# Design review: a minibinder against NifW

The target is the bacterial nitrogenase-stabilizing/protective protein NifW.

Target sequence: MVAEKTFTEFTKLTDAEDFLKFFNIDYDATFVNVNRLHILKQFSLLIQEVDKVFPDVSETEKLEKYQLALTEAYELFKTSSPLETKLFKVFQEPPKNIVLLDDLVKEAGV

Starting binder sequence: SPEEEAERARFERLMERLGAIADRMIAEGKDDAEVLRFVRAGVRQLKNPENRIELKRMLIIRVFEVRAAQ

This is the structural model for those sequences.
């Protein structure tokens, strides 16, 4: 379903909530209201870089990169937690098991 | 100030270390979402919000650039 969304639909979006809903990113409405301008600024800067380094990728692949960019722009202004600190320590060593990484992400509530 | 110098030194050390780990994860075939989750966790070690934003943006850009070069 997400893979069938079009770049033309994306270009018509204006509000932070519209982008988050387009990419099926769960969000806290109050958090977005507080951080709206910061989130959109970071998103804009990140997609400019995506366009620069991936100029010839398909629209579908470009939207996948945009989704990653928006996810990170949204998450940037959240506070840290003890679980995130634990995940960081695990990653400082070479990962030995993809399944373990997925489990840690699931525990962080991402 | 001494606190600003210490925070900047931590910033530079994290940029080098997180960047190197991210590059290795990419070379090992981890997808971008997995690498970016690692970056997100790592930058929270900085206490200054503006430094977290700057470092995270720089590392996200690095991930995209390294992936595009493959």

None of these binders has been made or tested, so every structure and outcome here is a computed prediction.

## Arg40Tyr and Arg67Leu

The binder is altered by Arg40Tyr and Arg67Leu, and its predicted grip on the target loosens greatly. In the parent sequence, Arg40 on helix 2 forms a salt bridge with target Glu72 and rests against target Glu75, while Arg67 on helix 3 has no consistent partner. The candidate cannot be placed reliably on NifW. Removing a positive charge beside the target's glutamates is the likelier cause, although neither change appears alone. Both are dropped.

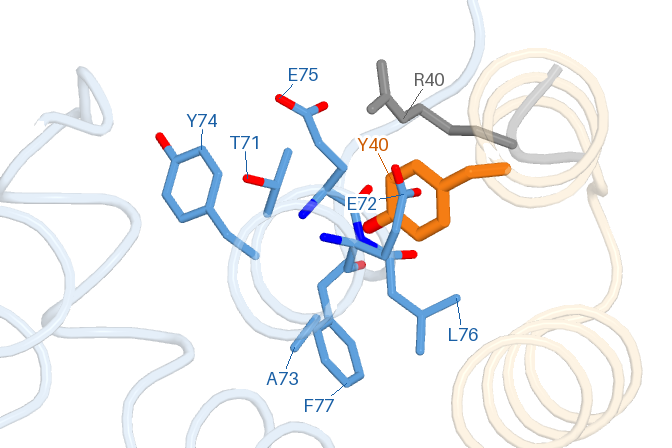
Arg40Tyr is overlaid on the parent's pose near target Glu72 and Glu75, with the old side chain gray, the new one orange and target residues blue. In every panel, a dashed line is a polar contact in that particular model; the description keeps to bonds found in a majority of the models.

## Arg44Leu and Ile60Val

Compared with the parent sequence, the candidate carrying Arg44Leu and Ile60Val shows about the same predicted affinity. Binder Arg44, on helix 2, hydrogen-bonds to the target backbone at Glu75, Lys78 and Thr79, pairs with Glu84 and touches Ser80. Leucine keeps only the Ser80 contact. On helix 3, binder Val60 meets target Leu46 and Glu72 as isoleucine does, while elsewhere binder Ile21 leaves target Gln92. The arginine's polar network may therefore matter less than its appearance suggests. The parent sequence stays.

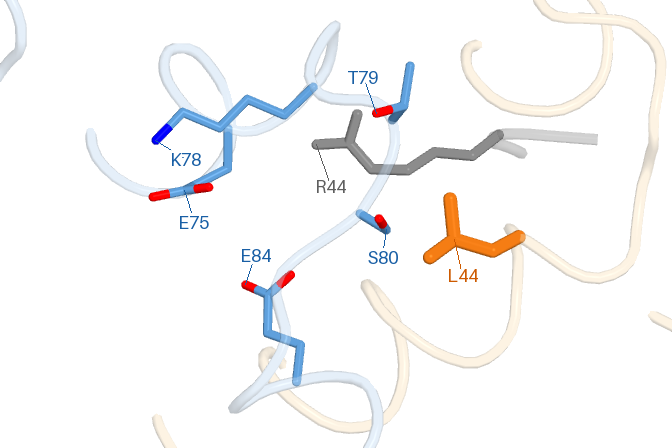
Arg44Leu is shown with target Glu75, Lys78, Thr79, Ser80 and Glu84.

## Phe38Val and Phe64Tyr

For Phe38Val with Phe64Tyr, predicted affinity is sharply down. The parent's Phe38, on helix 2, lies against target Phe88 and Phe91, and its Phe64, on helix 3, against target Val50 and Phe54. No dependable bound arrangement emerges for the candidate. Valine offers much less surface than an aromatic ring, and tyrosine brings a hydroxyl to a nonpolar patch, so either could be responsible. Neither is kept.

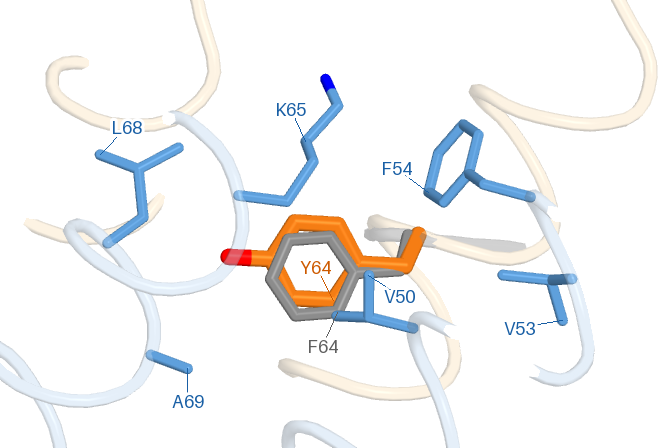
Phe64Tyr is overlaid on the parent's pose among target Val50, Phe54, Leu68 and Ala69.

## Gly42Ala, Ile60Leu and Glu65Ile

With Gly42Ala, Ile60Leu and Glu65Ile present, the binder's hold is expected to loosen severely. In the parent, Gly42 on helix 2 grazes target Phe88. On helix 3, Ile60 fits against target Leu46 and Glu72, and Glu65 sits near the similarly charged target Glu49. The candidate's position is uncertain. Removing a charge repulsion ought to help, so the cost may lie in the added methyl at position 42 or the different branching at 60, though the effects cannot be separated. The changes are discarded.

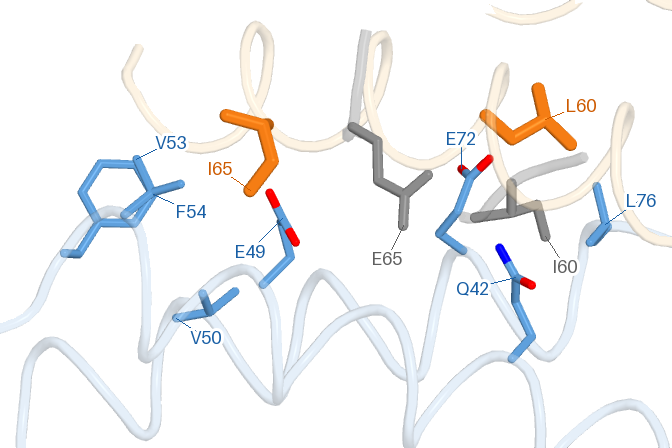
Ile60Leu and Glu65Ile are shown with target Glu49, Val53, Glu72 and Leu76.

## Arg40Asn and Gln45Phe

With Arg40Asn and Gln45Phe applied to helix 2, predicted binding is greatly reduced. Asparagine is short and neutral, so it cannot reproduce the salt bridge from binder Arg40 to target Glu72. Phenylalanine replaces a glutamine that leans on target Phe88, but the complex is too uncertain to show whether the rings meet. Another steep loss on replacing Arg40 suggests that its charge matters, although a second change again clouds the comparison. The parent sequence stands.

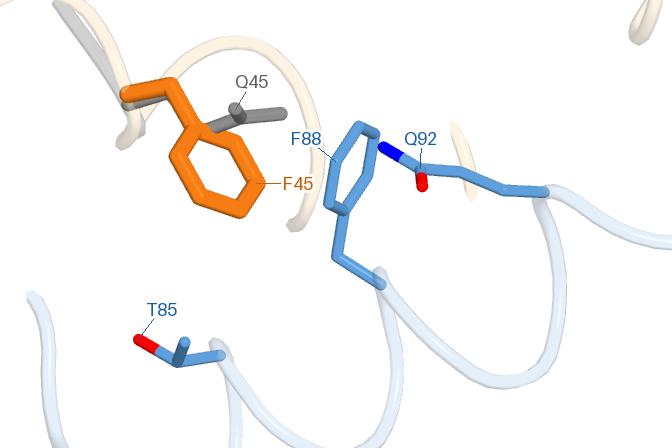
Gln45Phe is overlaid on the parent's pose near target Thr85, Phe88 and Gln92.

## Asp32Tyr and Arg44Asn

When introduced into helix 2, Asp32Tyr and Arg44Asn strongly impair modelled binding. The parent's Asp32 pairs with target Lys65 and touches Leu68, while its Arg44 reaches the target backbone and Glu84. The candidate finds no well-defined position. Since leucine at 44 is tolerated alongside Ile60Val, suspicion falls on the bulky tyrosine, though asparagine may also suit position 44 less well than leucine. Neither change goes forward.

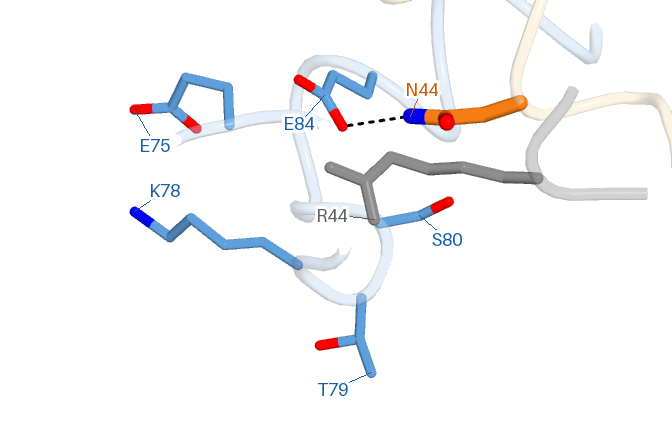
Arg44Asn is shown with target Glu75, Lys78, Thr79, Ser80 and Glu84.

## Arg37Met, Phe38Leu and Gln45Met

Helix 2 is altered by Arg37Met, Phe38Leu and Gln45Met, and the predicted grip becomes much weaker. In the parent, Arg37 just reaches target Glu72, Phe38 meets target Phe88 and Phe91, and Gln45 also meets target Phe88. The candidate's contacts cannot be assigned with confidence. Lost aromatic packing or less positive charge near the target's acidic patch could account for the result. The starting sequence remains the parent.

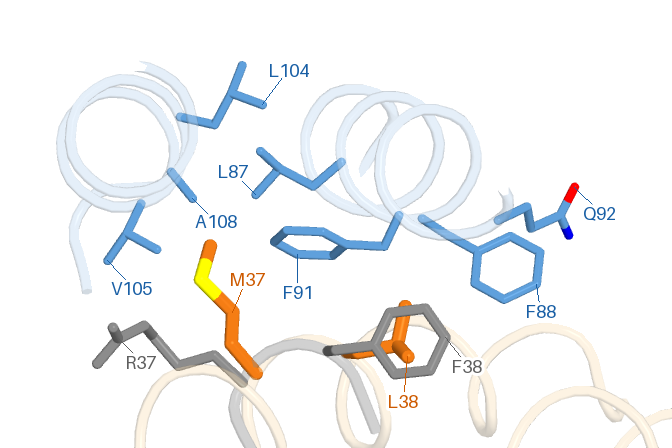
Phe38Leu and Arg37Met are overlaid on the parent's pose with target Leu87, Phe88 and Phe91.

## Ala41Leu and Ile53Lys

Relative to the parent sequence, the candidate carrying Ala41Leu and Ile53Lys shows a loss of predicted affinity. Binder Ala41 on helix 2 sits against target Phe88, and binder Ile53 on helix 3 covers target Leu76 and Phe77. The new side chains have no trustworthy placement. Leucine may crowd a space sized for alanine, or lysine may put charge against a hydrophobic surface. Both are set aside.

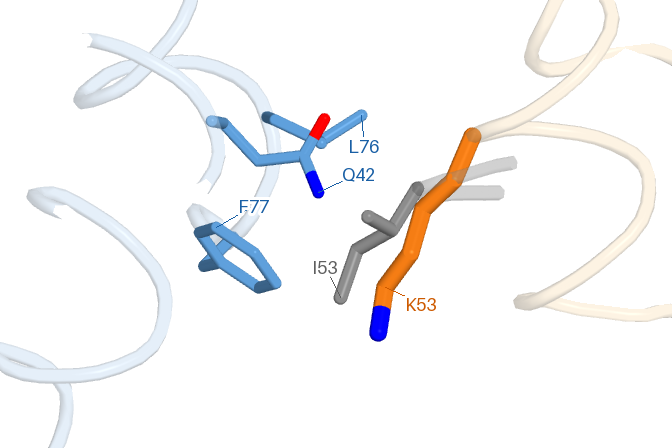
Ile53Lys is shown with target Gln42, Leu76 and Phe77.

## Arg44Lys and Arg57Glu

For Arg44Lys with Arg57Glu, predicted affinity is up. Binder Lys44 retains the salt bridge to target Glu84, the Ser80 contact and the bond to the Lys78 backbone, while giving up the other backbone bonds. On helix 3, position 57 trades arginine's packing against target Leu45 and Leu46 for a glutamate that touches and hydrogen-bonds to target Gln42. That polar pairing plausibly helps, but its share of the gain is not isolated. Both changes enter the parent sequence.

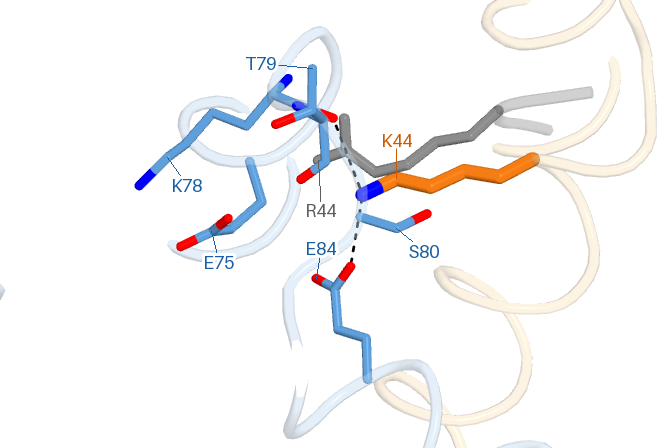
Arg44Lys is shown with target Lys78, Ser80 and Glu84.

## Lys56Tyr and Glu65Arg

With Lys56Tyr and Glu65Arg present on helix 3, the binder's hold is predicted to loosen. Binder Tyr56 replaces lysine's salt bridge and backbone bond to target Glu72 with a hydrogen bond, and still lies against target Glu72 and Leu76. Binder Arg65 turns repulsion from target Glu49 into a salt bridge but approaches the positive target Lys52. The binder also moves, separating its Phe38 from target Phe88 and Phe91, and its Met25 from target Phe91. These losses may outweigh the new bonds, and the candidate is dropped.

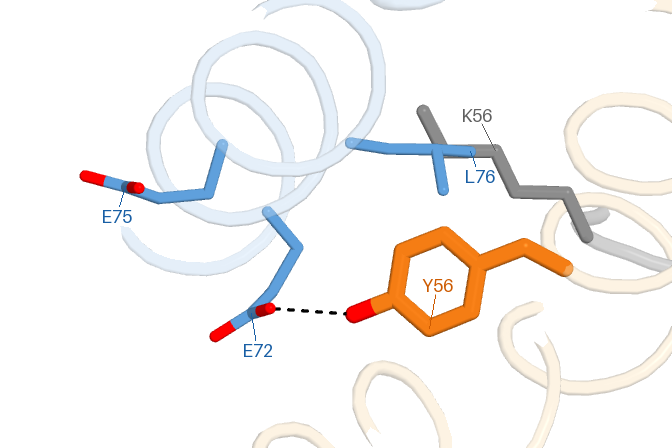
Lys56Tyr is shown with target Glu72, Glu75 and Leu76.

## Ala6Arg and Lys56Tyr

With Ala6Arg and Lys56Tyr applied, predicted binding is enhanced. Binder Tyr56 again exchanges the salt bridge to target Glu72 for a hydrogen bond, and now reaches target Leu46 as well as Leu76. The binder repositions, so that its Leu18 meets target Phe91 and its Arg40 settles against target Glu72 and Leu76. Binder Met25, Asp32 and Phe38 lose their links to target Phe91, Lys65 and Phe88, respectively.

Position 6, on helix 1, has no steady contact before or after, so the contacts do not explain its role. Tyrosine seems to suit this partly polar, partly hydrophobic surface, with an outcome that depends on the accompanying change. Both changes are carried forward.

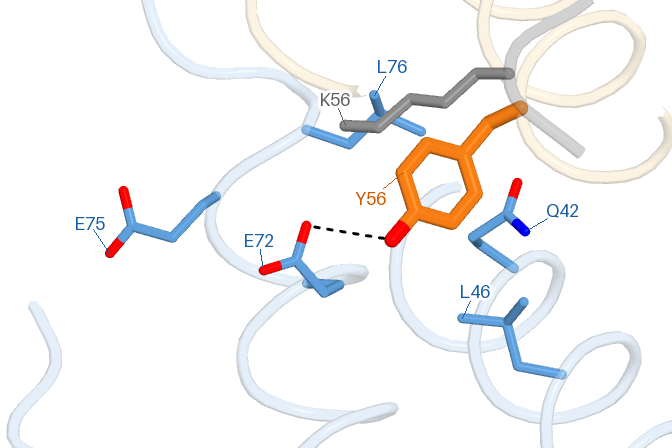
Lys56Tyr is shown with target Leu46, Glu72 and Leu76.

## Asp32Pro, Glu65Arg and Arg67Glu

When introduced together, Asp32Pro, Glu65Arg and Arg67Glu improve modelled binding. The parent's Arg67 only brushes target Phe54, whereas Glu67 rests against it and forms a salt bridge with target Lys65. Binder Arg65 removes the repulsion from target Glu49 while only skimming that residue and Val53. Binder Asp32 by now hardly touches target Leu68, and proline makes no steady contact. Binder Lys44 loses a bond to the target Glu75 backbone that is present in the current parent. Better charge matching along helix 3 is a reasonable explanation, and the whole set is kept.

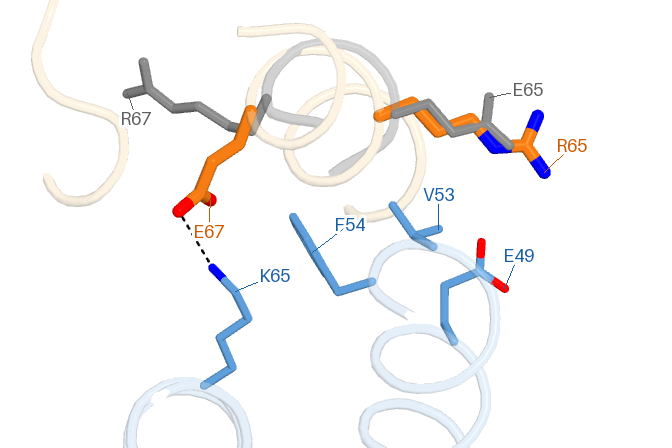
Glu65Arg and Arg67Glu are shown with target Glu49, Val53, Phe54 and Lys65.

## Ile53His and Ile61Leu

Helix 3 is altered by Ile53His and Ile61Leu, and the predicted grip slackens greatly. In this parent, Ile53 nestles among target His38, Lys41, Gln42 and Phe77, and Ile61 lies against target Glu49. The candidate has no reliable docking position. Either the more polar histidine or leucine's different shape could disturb the fit. The parent sequence is retained.

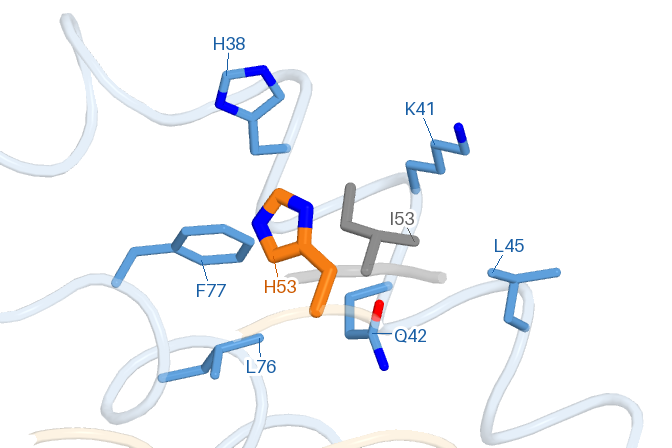
Ile53His is shown with target His38, Lys41, Gln42 and Phe77.

## Asn48Ser and Ile53His

Compared with the parent sequence, the candidate carrying Asn48Ser and Ile53His shows a gain in predicted affinity. The binder shifts, and its His53 lies against target Leu76, Phe77 and Ser80, making a hydrogen bond to Ser80 that isoleucine's side chain cannot. Binder Arg40 gains a salt bridge to target Glu75, which binder Tyr56 now touches, and binder Arg52 hydrogen-bonds to target Thr85. In exchange, binder Leu14 leaves target Phe88, and binder Ile21 and Phe38 leave target Phe91.

Position 48, in a binder loop, has no steady contact as either residue. Because histidine is accommodated here, Ile61Leu becomes the likelier cause of the preceding loss, although Ser48 may help indirectly. Asn48Ser and Ile53His join the parent sequence.

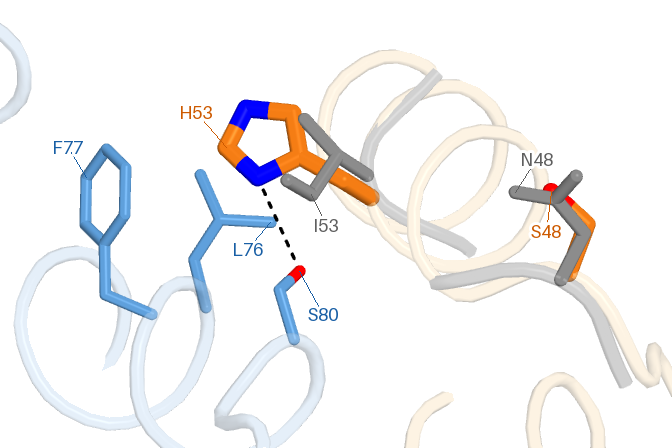
Ile53His and Asn48Ser are shown with target Leu76, Phe77 and Ser80, with the old binder overlaid on the new pose.

## Arg24Ile and Phe64Ile

For Arg24Ile with Phe64Ile, predicted affinity falls steeply. The parent's Arg24, on helix 1, only grazes target Val110, whereas its Phe64 sits among target Val50, Leu68 and Ala69. Where the candidate sits is unresolved. Isoleucine probably cannot fill the space occupied by the ring, and the earlier loss involving Phe64Tyr also fits a preference for phenylalanine. Neither change is adopted.

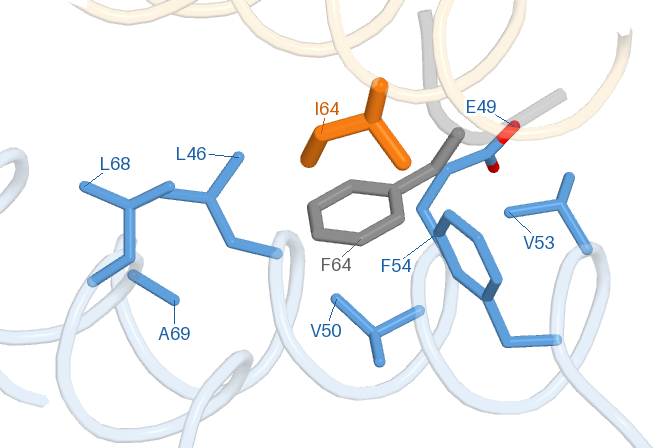
Phe64Ile is shown with target Val50, Phe54, Leu68 and Ala69.

## Leu18Tyr, Ile21Lys and Leu46Trp

With Leu18Tyr, Ile21Lys and Leu46Trp present, the binder's hold is expected to weaken greatly. Binder positions 18, on helix 1, and 46, in a loop, lack steady target contacts before and after, and position 21 loses only a glancing touch on target Val110. Yet the binder moves, losing the Arg40 salt bridge and Tyr56 packing at target Glu75, along with the Arg52 bond to target Thr85. Direct contacts do not explain the movement; the changes may disturb the binder's own packing. They are discarded.

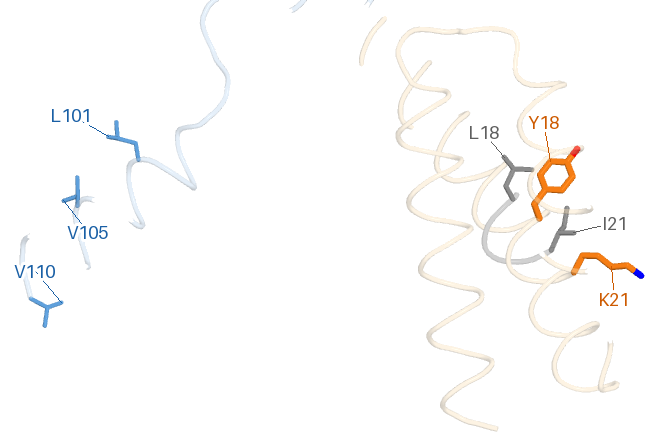
Ile21Lys and Leu18Tyr are shown with target Leu101, Val105 and Val110.

## The resulting design

The best design is the candidate that adds Asn48Ser and Ile53His to the inherited Ala6Arg, Asp32Pro, Arg44Lys, Lys56Tyr, Arg57Glu, Glu65Arg and Arg67Glu. Its predicted binding is far better than that of the starting sequence, and its interface is modelled with confidence.

Final binder sequence: SPEEERERARFERLMERLGAIADRMIAEGKDPAEVLRFVRAGVKQLKSPENRHELYEMLIIRVFRVEAAQ

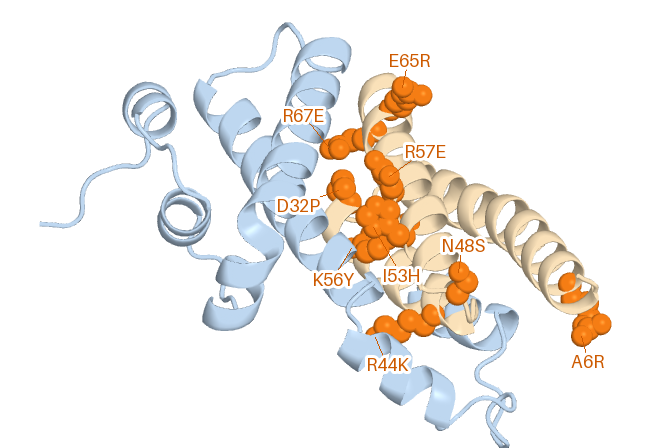
The final complex is shown with the target pale blue, the binder pale orange and the side chains that differ from the start as orange spheres.

## What NifW wants from a binder

The predictions favor an interface carried mainly by binder helix 3. Its hydrophobic face places Ile60 on target Leu46, Ile61 against target Glu49, Phe64 among target Val50, Leu68 and Ala69, and Ala68 on target Val53 and Phe54. Phenylalanine appears preferred at 64 and beta-branched side chains at 60 and 61, with valine tolerated at 60. From helix 2, binder Leu36 covers target Leu68, and Arg40 supplies a long, positive side chain to target Glu72 and Glu75.

Around this core, the favored design uses rings that both pack and hydrogen-bond: binder His53 bonds to target Ser80, and Tyr56 to target Glu72. Binder Glu57 pairs with target Gln42, Arg52 with target Thr85, Arg65 with target Glu49 (despite nearby Lys52), and Glu67 with target Lys65. Packing on target Phe88 and Phe91 appears dispensable in the final arrangement.

The predictions disfavor candidates that neutralize binder Arg40, replace Phe64, put leucine at 60 or 61, or bring bulk and charge to positions 18, 21 and 46 together. Every change is judged in combination, so these preferences are inferences, and context matters: Tyr56 with Arg65 lowers predicted binding in one parent sequence, yet both belong to the best design.